User: What surface does this antibody Fv cover on its target, a STAS/SEC14 domain-containing protein from Tamlana?

Target: MNIHTQNRPEWKYHLNTEYIYIDFSGLNSDKDILNQIEMAVAMGLERPDKSVRALVHFKGARTNPGTTRQMAILGKMVQPKIKKSVLVGSSDFLSLLVKVYTSQTGSKIKFFTDMSVALEYLTSN

Starting Fv: VH: QVQLVQSGAEVKKPGASVKVSCKASGYNFTIFLVHWVRQAPGQGLEWVGWIVPFTGDTFYAQKFRGRVTMTRDTSISTAYMELSRLRSDDTAVYYCARLRTFLLSRLTPDAPWGRGTLVTVSS VL: QAVLTQPPSVSGAPGQRVTISCTGSSSKIGDGNGIHWYQQLPGTAPKLLIYENNKRASGVPDRFSGSKSGTSASLAITGLQAEDEADYYCQSFEFSLDIVVFGGGTQLTVL

In silico complex, binder last:
């Protein structure tokens, strides 16, 4: 039995402002990580330029060199659609990962350790 | 309708270079990988590499590294493959295609192929 | 060194069922987005038949079906018809090396 459970990316609202919620928590395989990224990018690409607010929840997940390359390609492709993005995590190495991602993609994703603070920032003007 | 229209057949001498074109229509050219695949007479399919038209990022099969260059011109929705230092065993039909690789290909279930470009390398 | 192995040929009579196997060299083959199948009629470019193991491409008759278990994938053709005589290729994407892998191809003869 395939017990793989995946939190698909989904459109959510906070204070009447739409955002895409992208949860990588607990994902440890290249397949699952890339599947999540590709679904989220596909959803963002369907939207108008500079309209997408994205919240990435990255707790307990891992990446590898191959996953990182494909993530950078997909990240570059979606940037024209992004209005605002945040990453929520609990580790200093996630902050370093964010710096690598932003340098490769031009993303302005901002790192937070608190979900409520991240949501307030994400859904502000 | 999605189409990939390739340049015409070429005859080349050993040591020369060839550049094959692939013009896309009917879809958003910039966001899907373009793959190049070749098929020698009577042989199977051999993957050459891919390009991301939006970014220009490329990846080549090990056998072709140092001899192949893939480029694109997004203003005319066209991908190119150039193969240098040609040998007689480079004689093949060269296809451009959208293959099933990244999950973005799930936005459209089709995987269109060009009709192929015969490149003949002979003295 | 990812490899997809197919039998070089299979045959069947009209109306029969044939299967074409595609066996990977690694347990990770097809992990990205599965195994895909292409039909190549003589003198033409390949055409997608089956994607992501078992999904039929647009316009493909339901007598074509695909499956995958572990390192092995299979294309099944029921109600075999003369126009099914073609070469068939399986294909995967290997995440760790960013490469595309094709099987060696299987020539289907309709007797």
């Amino acid at each position: 039995m395939n017990i793989h459970t995946q939190n698909r990316p989904e459109w959510k609202y906070h204070l009447n402002t739409e955002y895409i919620y992208i949860d990588f928590s607990g994902l440890n395989s290249d397949k699952d990580i890339l599947n999540q990224i590709e679904m989220a990018v596909a959803m963002g690409l369907e939207r108008p330029d500079k309209s997408v607010r994205a919240l990435v929840h990255f707790k307990g997940a891992r990446t590898n060199p191959g996953t990182t390359r494909q993530m950078a390609i997909l990240g570059k492709m979606v940037q024209p659609k992004i209005k605002k993005s945040v990453l929520v995590g609990s580790s200093d190495f996630l902050s370093l990962l964010v710096k690598v991602y932003t340098s490769q993609t031009g993303s302005k994703i901002k790192f937070f350790t608190d979900m409520s603070v991240a949501l307030e920032y994400l859904t502000s003007n | 309708q999605v189409q990939l229209v390739q340049s015409g057949a070429e005859v080349k001498k050993p040591g020369a270079s060839v550049k094959v074109s692939c013009k896309a229509s009917g879809y958003n050219f910039t966001i899907f990988l373009v793959h190049w695949v070749r098929q020698a007479p009577g042989q199977g399919l051999e993957w050459v590499g891919w390009i991301v038209p939006f970014t220009g990022d490329t990846f080549y099969a090990q056998k072709f590294r140092g001899r192949v260059t893939m480029t694109r011109d997004t203003s005319i929705s066209t991908a190119y493959m150039e193969l240098s230092r040609l040998r007689s065993d480079d004689t093949a039909v060269y296809y451009c295609a959208r293959l099933r690789t990244f999950l973005l290909s799930r936005l459209t279930p089709d995987a269109p192929w060009g009709r192929g470009t015969l490149v003949t390398v002979s003295s | 060194q990812a490899v997809l192995t197919q039998p070089p040929s299979v045959s069947g009579a009209p109306g029969q069922r044939v299967t074409i196997s595609c066996t990977g060299s690694s347990s990770k083959i097809g992990d990205g987005n599965g195994i895909h199948w292409y039909q190549q009629l003589p003198g033409t470019a390949p055409k997608l038949l089956i994607y992501e193991n078992n999904k039929r491409a647009s316009g493909v008759p339901d007598r074509f079906s695909g499956s995958k278990s572990g390192t092995s994938a299979s294309l099944a053709i029921t109600g075999l018809q003369a126009e099914d005589e073609a070469d068939y290729y399986c294909q995967s994407f290997e995440f760790s090396l960013d490469i595309v892998v094709f099987g060696g191809g299987t020539q289907l003869t309709v007797l």

Advisor: It covers a mostly helical face, where the target's hydrophobic L34, A42, I73 and M77 lie among polar E38, R69, Q70 and K76. Antibody residues are marked HC (heavy chain) or LC (light chain) and numbered sequentially along each chain; unmarked residues are the target's. Every structure and outcome here is predicted, and none is measured.

User: What happens with HC L103V plus HC R106Q?

Advisor: In CDR-H3, HC L103 hydrogen-bonds to E38 through its backbone, and HC R106 grazes N35. The pair is expected to reduce affinity. The mutant has no reliable pose, and neither mutation can be blamed alone.

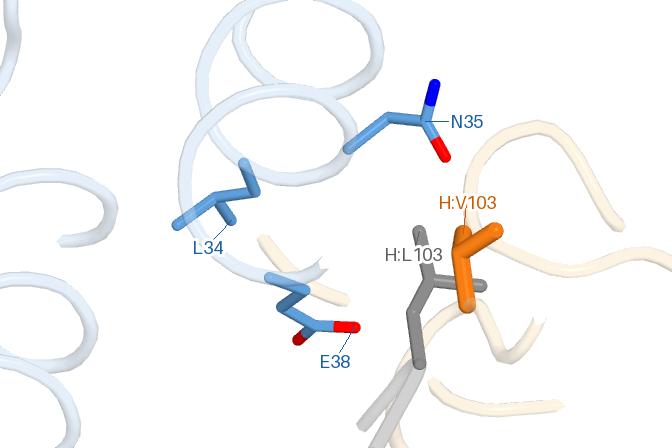
HC L103V beside L34, N35 and E38, with the old side chain gray, the new one orange and target residues blue. In every panel, a dashed line is a polar contact in that particular model; the discussion ignores those that don't recur across predictions.

User: And HC L107W?

Advisor: This CDR-H3 leucine only brushes A42. With tryptophan, the modelled interface deteriorates. No dependable pose emerges, though the large ring may be hard to accommodate.

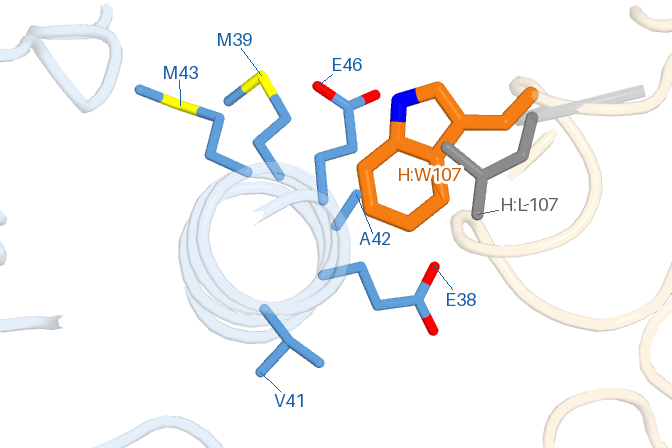
HC L107W near E38, V41 and A42.

User: What about HC F102L?

Advisor: HC F102, also in CDR-H3, rests against Q70. Leucine is expected to hurt. Its placement is uncertain, but a smaller, nonaromatic side chain plausibly covers less of the helix.

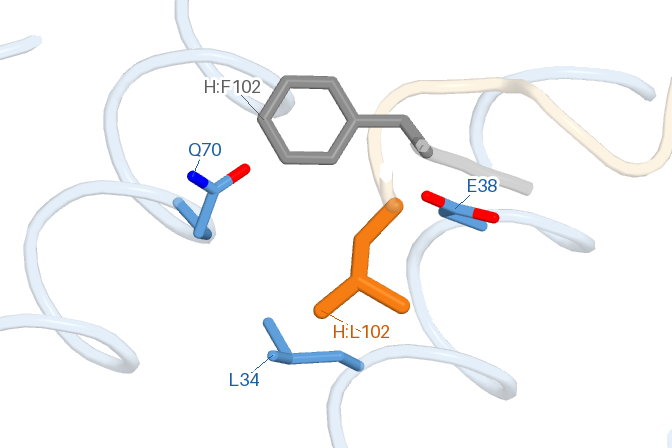
HC F102L with L34, E38 and Q70.

User: How does LC D31T fare?

Advisor: The CDR-L1 aspartate makes glancing contact with K31. Threonine is expected to reduce affinity. With no trustworthy pose, the contacts leave this unexplained.

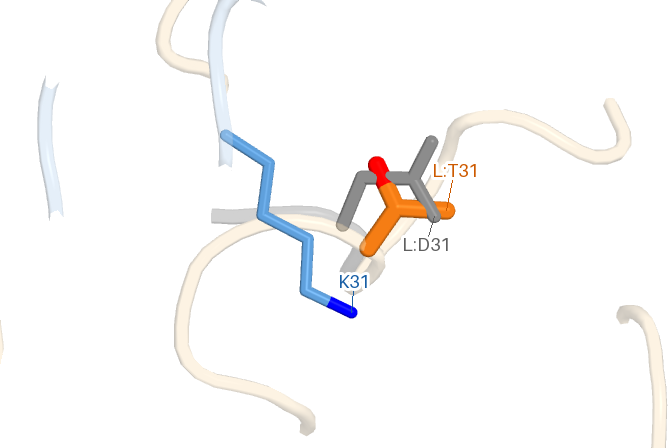
LC D31T beside the target's K31.

User: And HC I31D?

Advisor: HC I31, in CDR-H1, lies against M77. The modelled interface deteriorates, and no clear pose results. Aspartate probably pays a price for shedding water beside a methionine that cannot balance its charge.

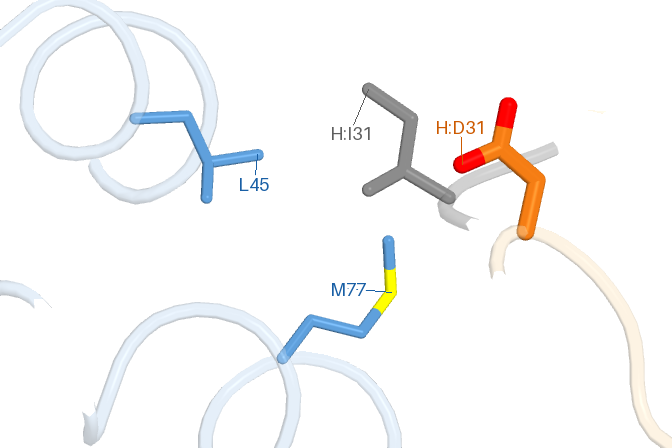
HC I31D near L45 and M77.

User: What does HC R106Y do?

Advisor: It replaces the arginine that skims N35, and is expected to hurt. The mutant cannot be placed reliably. Both mutants lacking this arginine fall behind, so its charge or reach may matter near E38.

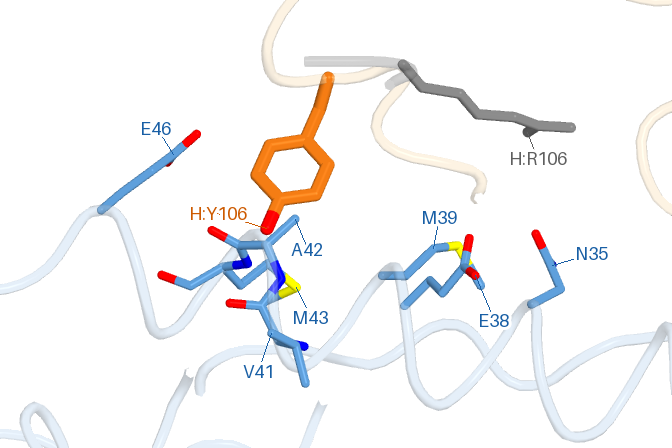
HC R106Y with N35, E38 and A42.

User: How about HC L104F?

Advisor: HC L104 sits against A42 from CDR-H3. The modelled interface improves, and this mutant replaces the start as the best design so far. Phenylalanine contacts E38, V41, A42, L74 and M77, while HC F102 gains I73. The broader ring seems to bridge the two helical stretches.

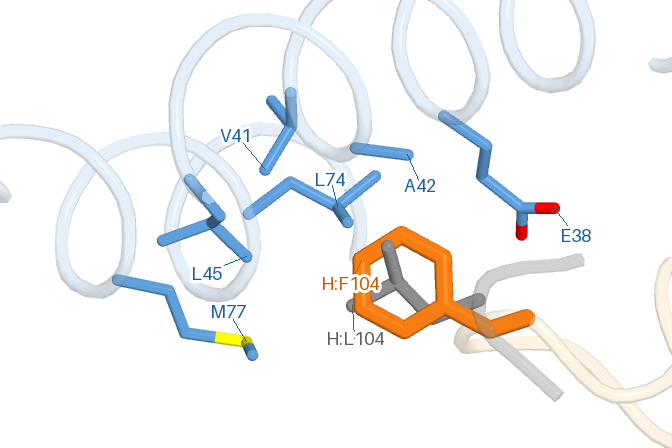
HC L104F among E38, V41, A42, L74 and M77.

User: On that background, what about HC L103Y with LC F93S?

Advisor: Besides its backbone bond to E38, HC L103 now contacts L74 and M77; LC F93, in CDR-L3, grazes Q70. The pair is expected to reduce affinity sharply and gives no credible pose. Tyrosine might crowd the helix, or serine might remove loop support, but their effects cannot be separated.

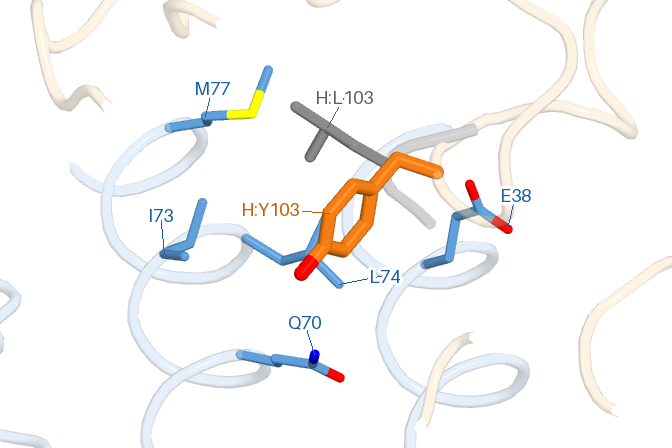
HC L103Y near E38, L74 and M77.

User: And HC F102W?

Advisor: The phenylalanine currently touches Q70 and I73. Tryptophan is expected to enhance affinity, and joins HC L104F in the best design so far. It keeps both contacts and adds L34 and L74. Given the leucine result, this position appears to reward a large aromatic surface.

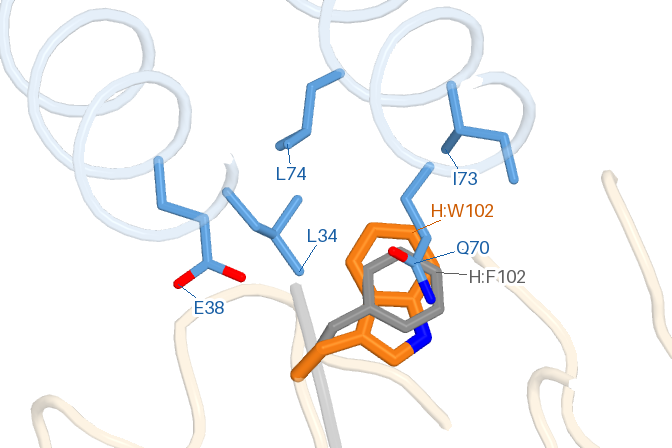
HC F102W among L34, Q70, I73 and L74.

User: What happens with HC T55D?

Advisor: HC T55, in CDR-H2, leans on K76. The modelled interface deteriorates severely, leaving no dependable pose. K76 already forms a salt bridge with HC D57, so a second carboxylate may repel the first or disturb the loop. A nearby lysine does not guarantee that an acid fits.

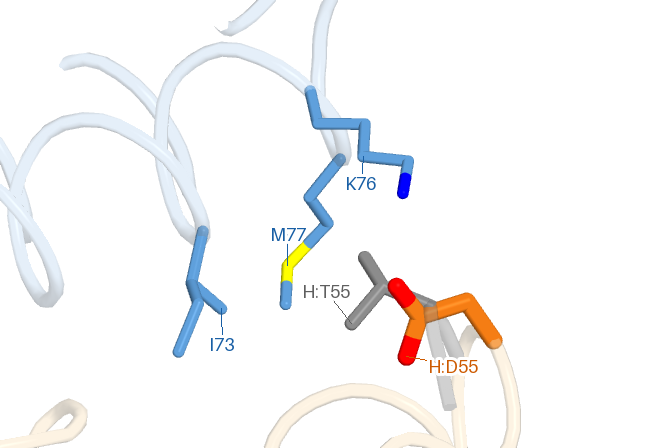
HC T55D with I73, K76 and M77.

User: What about LC D31G?

Advisor: This removes the aspartate that brushes K31, and predicted affinity is about unchanged, so it is not kept. Glycine makes no lasting contact, and HC T55 loses K76. The charge looks dispensable, suggesting that threonine's problem is something else, perhaps its branched shape.

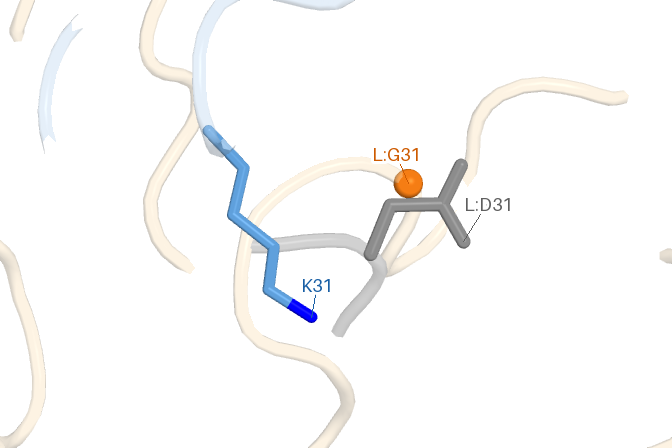
LC D31G beside the target's K31.

User: And LC D98E?

Advisor: In CDR-L3, LC D98 forms a salt bridge with R69 and both touches and hydrogen-bonds to Q70. The modelled interface holds roughly level, so aspartate stays. Glutamate keeps the bridge and contacts G66 and Q70 without the hydrogen bond, while HC R106 gains one to the N35 backbone. The shared negative charge probably matters more than length.

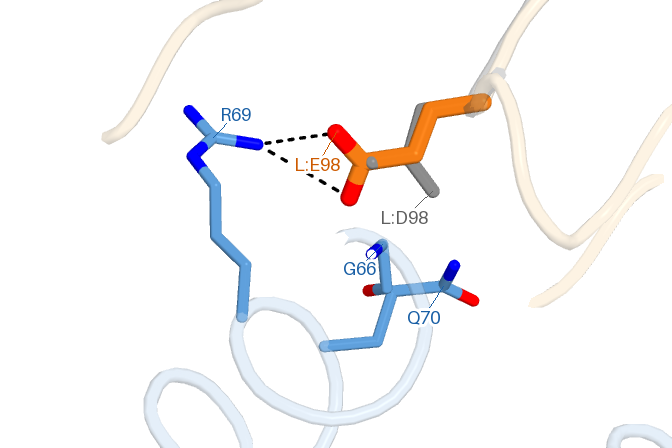
LC D98E with G66, R69 and Q70.

User: How do HC I31L and LC G32D fare together?

Advisor: HC I31 rests on M77, and LC G32, in CDR-L1, scarcely reaches K31. Together the mutations are expected to help, and both enter the best design so far. HC L31 only skims L45 and M77; LC D32 lies against K31, though close to the like-charged D30. HC W50 gains R69 and LC S96 gains N64, while HC T55 loses K76 and HC F104 loses L74. A small shift of the whole Fv may explain the gain, which cannot be credited to either mutation alone.

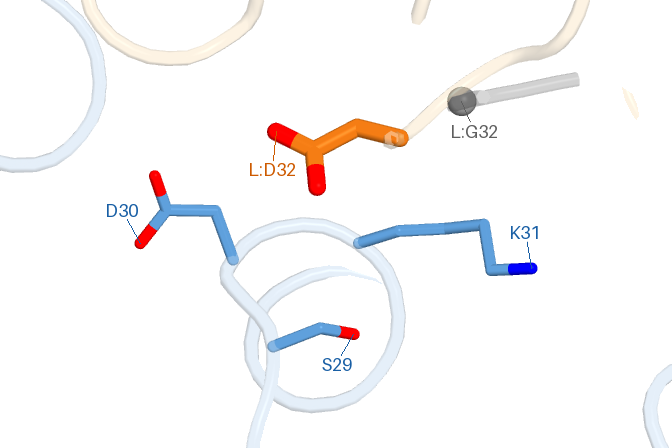
LC G32D near S29, D30 and K31.

User: What does HC L107E do?

Advisor: The leucine now just grazes M1. Glutamate is expected neither to help nor to hurt, and is not carried forward. It finds no steady partner, so this position seems peripheral, accepting a flexible acid more readily than tryptophan's bulk.

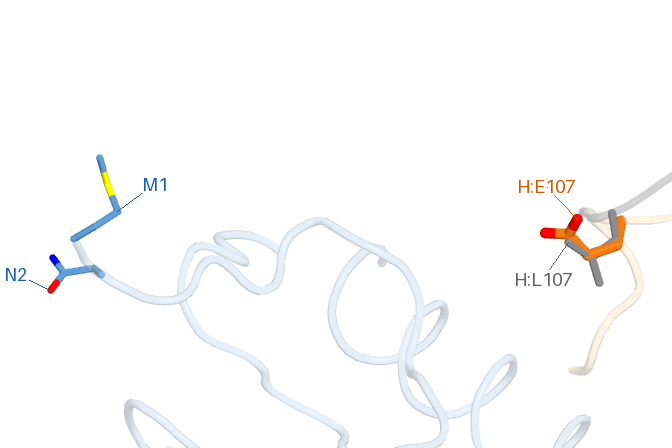
HC L107E near M1 and N2.

User: And HC W102Y with HC F104Y?

Advisor: HC W102 covers Q70, I73 and L74, while HC F104 touches E38 and hydrogen-bonds to it through the backbone. The modelled interface deteriorates greatly, with no reliable pose. Hydroxyls may suit this largely hydrophobic patch poorly, or the smaller ring at HC 102 may cover too little; either mutation could be responsible.

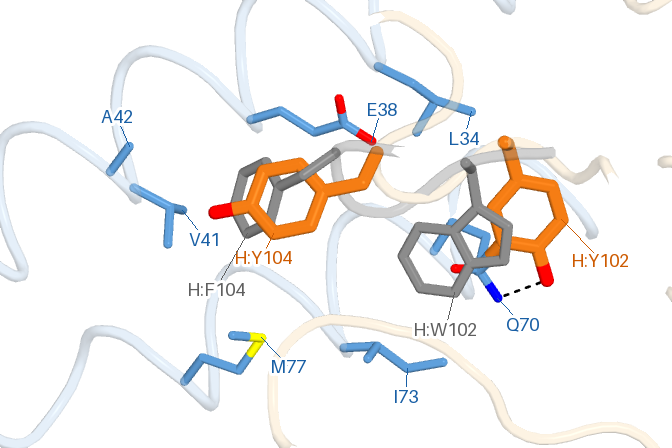
HC W102Y and HC F104Y with E38, A42, Q70, I73 and M77.

User: Which design is best overall?

Advisor: The one carrying HC I31L, HC F102W, HC L104F and LC G32D. Its modelled interface is confidently placed and much improved over the start.

Final Fv: VH: QVQLVQSGAEVKKPGASVKVSCKASGYNFTLFLVHWVRQAPGQGLEWVGWIVPFTGDTFYAQKFRGRVTMTRDTSISTAYMELSRLRSDDTAVYYCARLRTWLFSRLTPDAPWGRGTLVTVSS VL: QAVLTQPPSVSGAPGQRVTISCTGSSSKIGDDNGIHWYQQLPGTAPKLLIYENNKRASGVPDRFSGSKSGTSASLAITGLQAEDEADYYCQSFEFSLDIVVFGGGTQLTVL

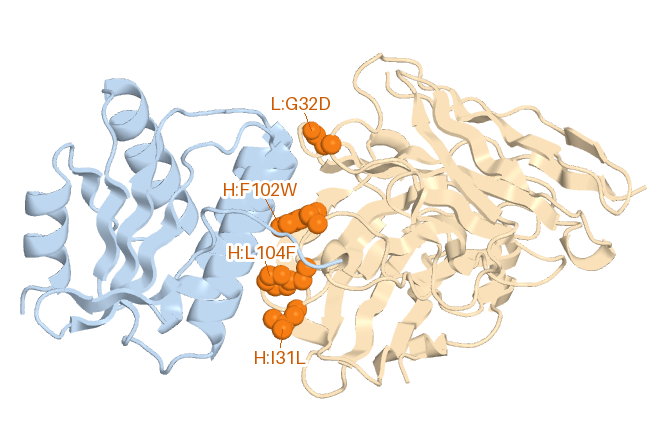
The final complex, with the target pale blue, the binder pale orange and side chains that differ from the start as orange spheres.

User: What does this target want from a binder?

Advisor: The predictions favor a hydrophobic CDR-H3: tryptophan at HC 102 over Q70, I73 and L74, leucine at HC 103 against M77, and phenylalanine at HC 104, with the backbone of the last two bonding to E38. In CDR-H2, HC W50, HC V52, HC F54 and HC F59 extend the cover across R69, I73 and M77, though no mutant tests them.

Around that core, they favor polar partners: an acid at LC 98 for R69, HC D57 for K76, and HC R106 for N35. LC F95 covers D30, K31 and L34, and LC S96 meets N64 and G66. Leucine at HC 31 and aspartate at LC 32 are supported only as a pair.

They disfavor aspartate at HC 31 or HC 55, leucine at HC 102, tyrosine at HC 106, tryptophan at HC 107 and threonine at LC 31. The double mutants that replace HC L103, or put tyrosine at both HC 102 and HC 104, are also expected to hurt.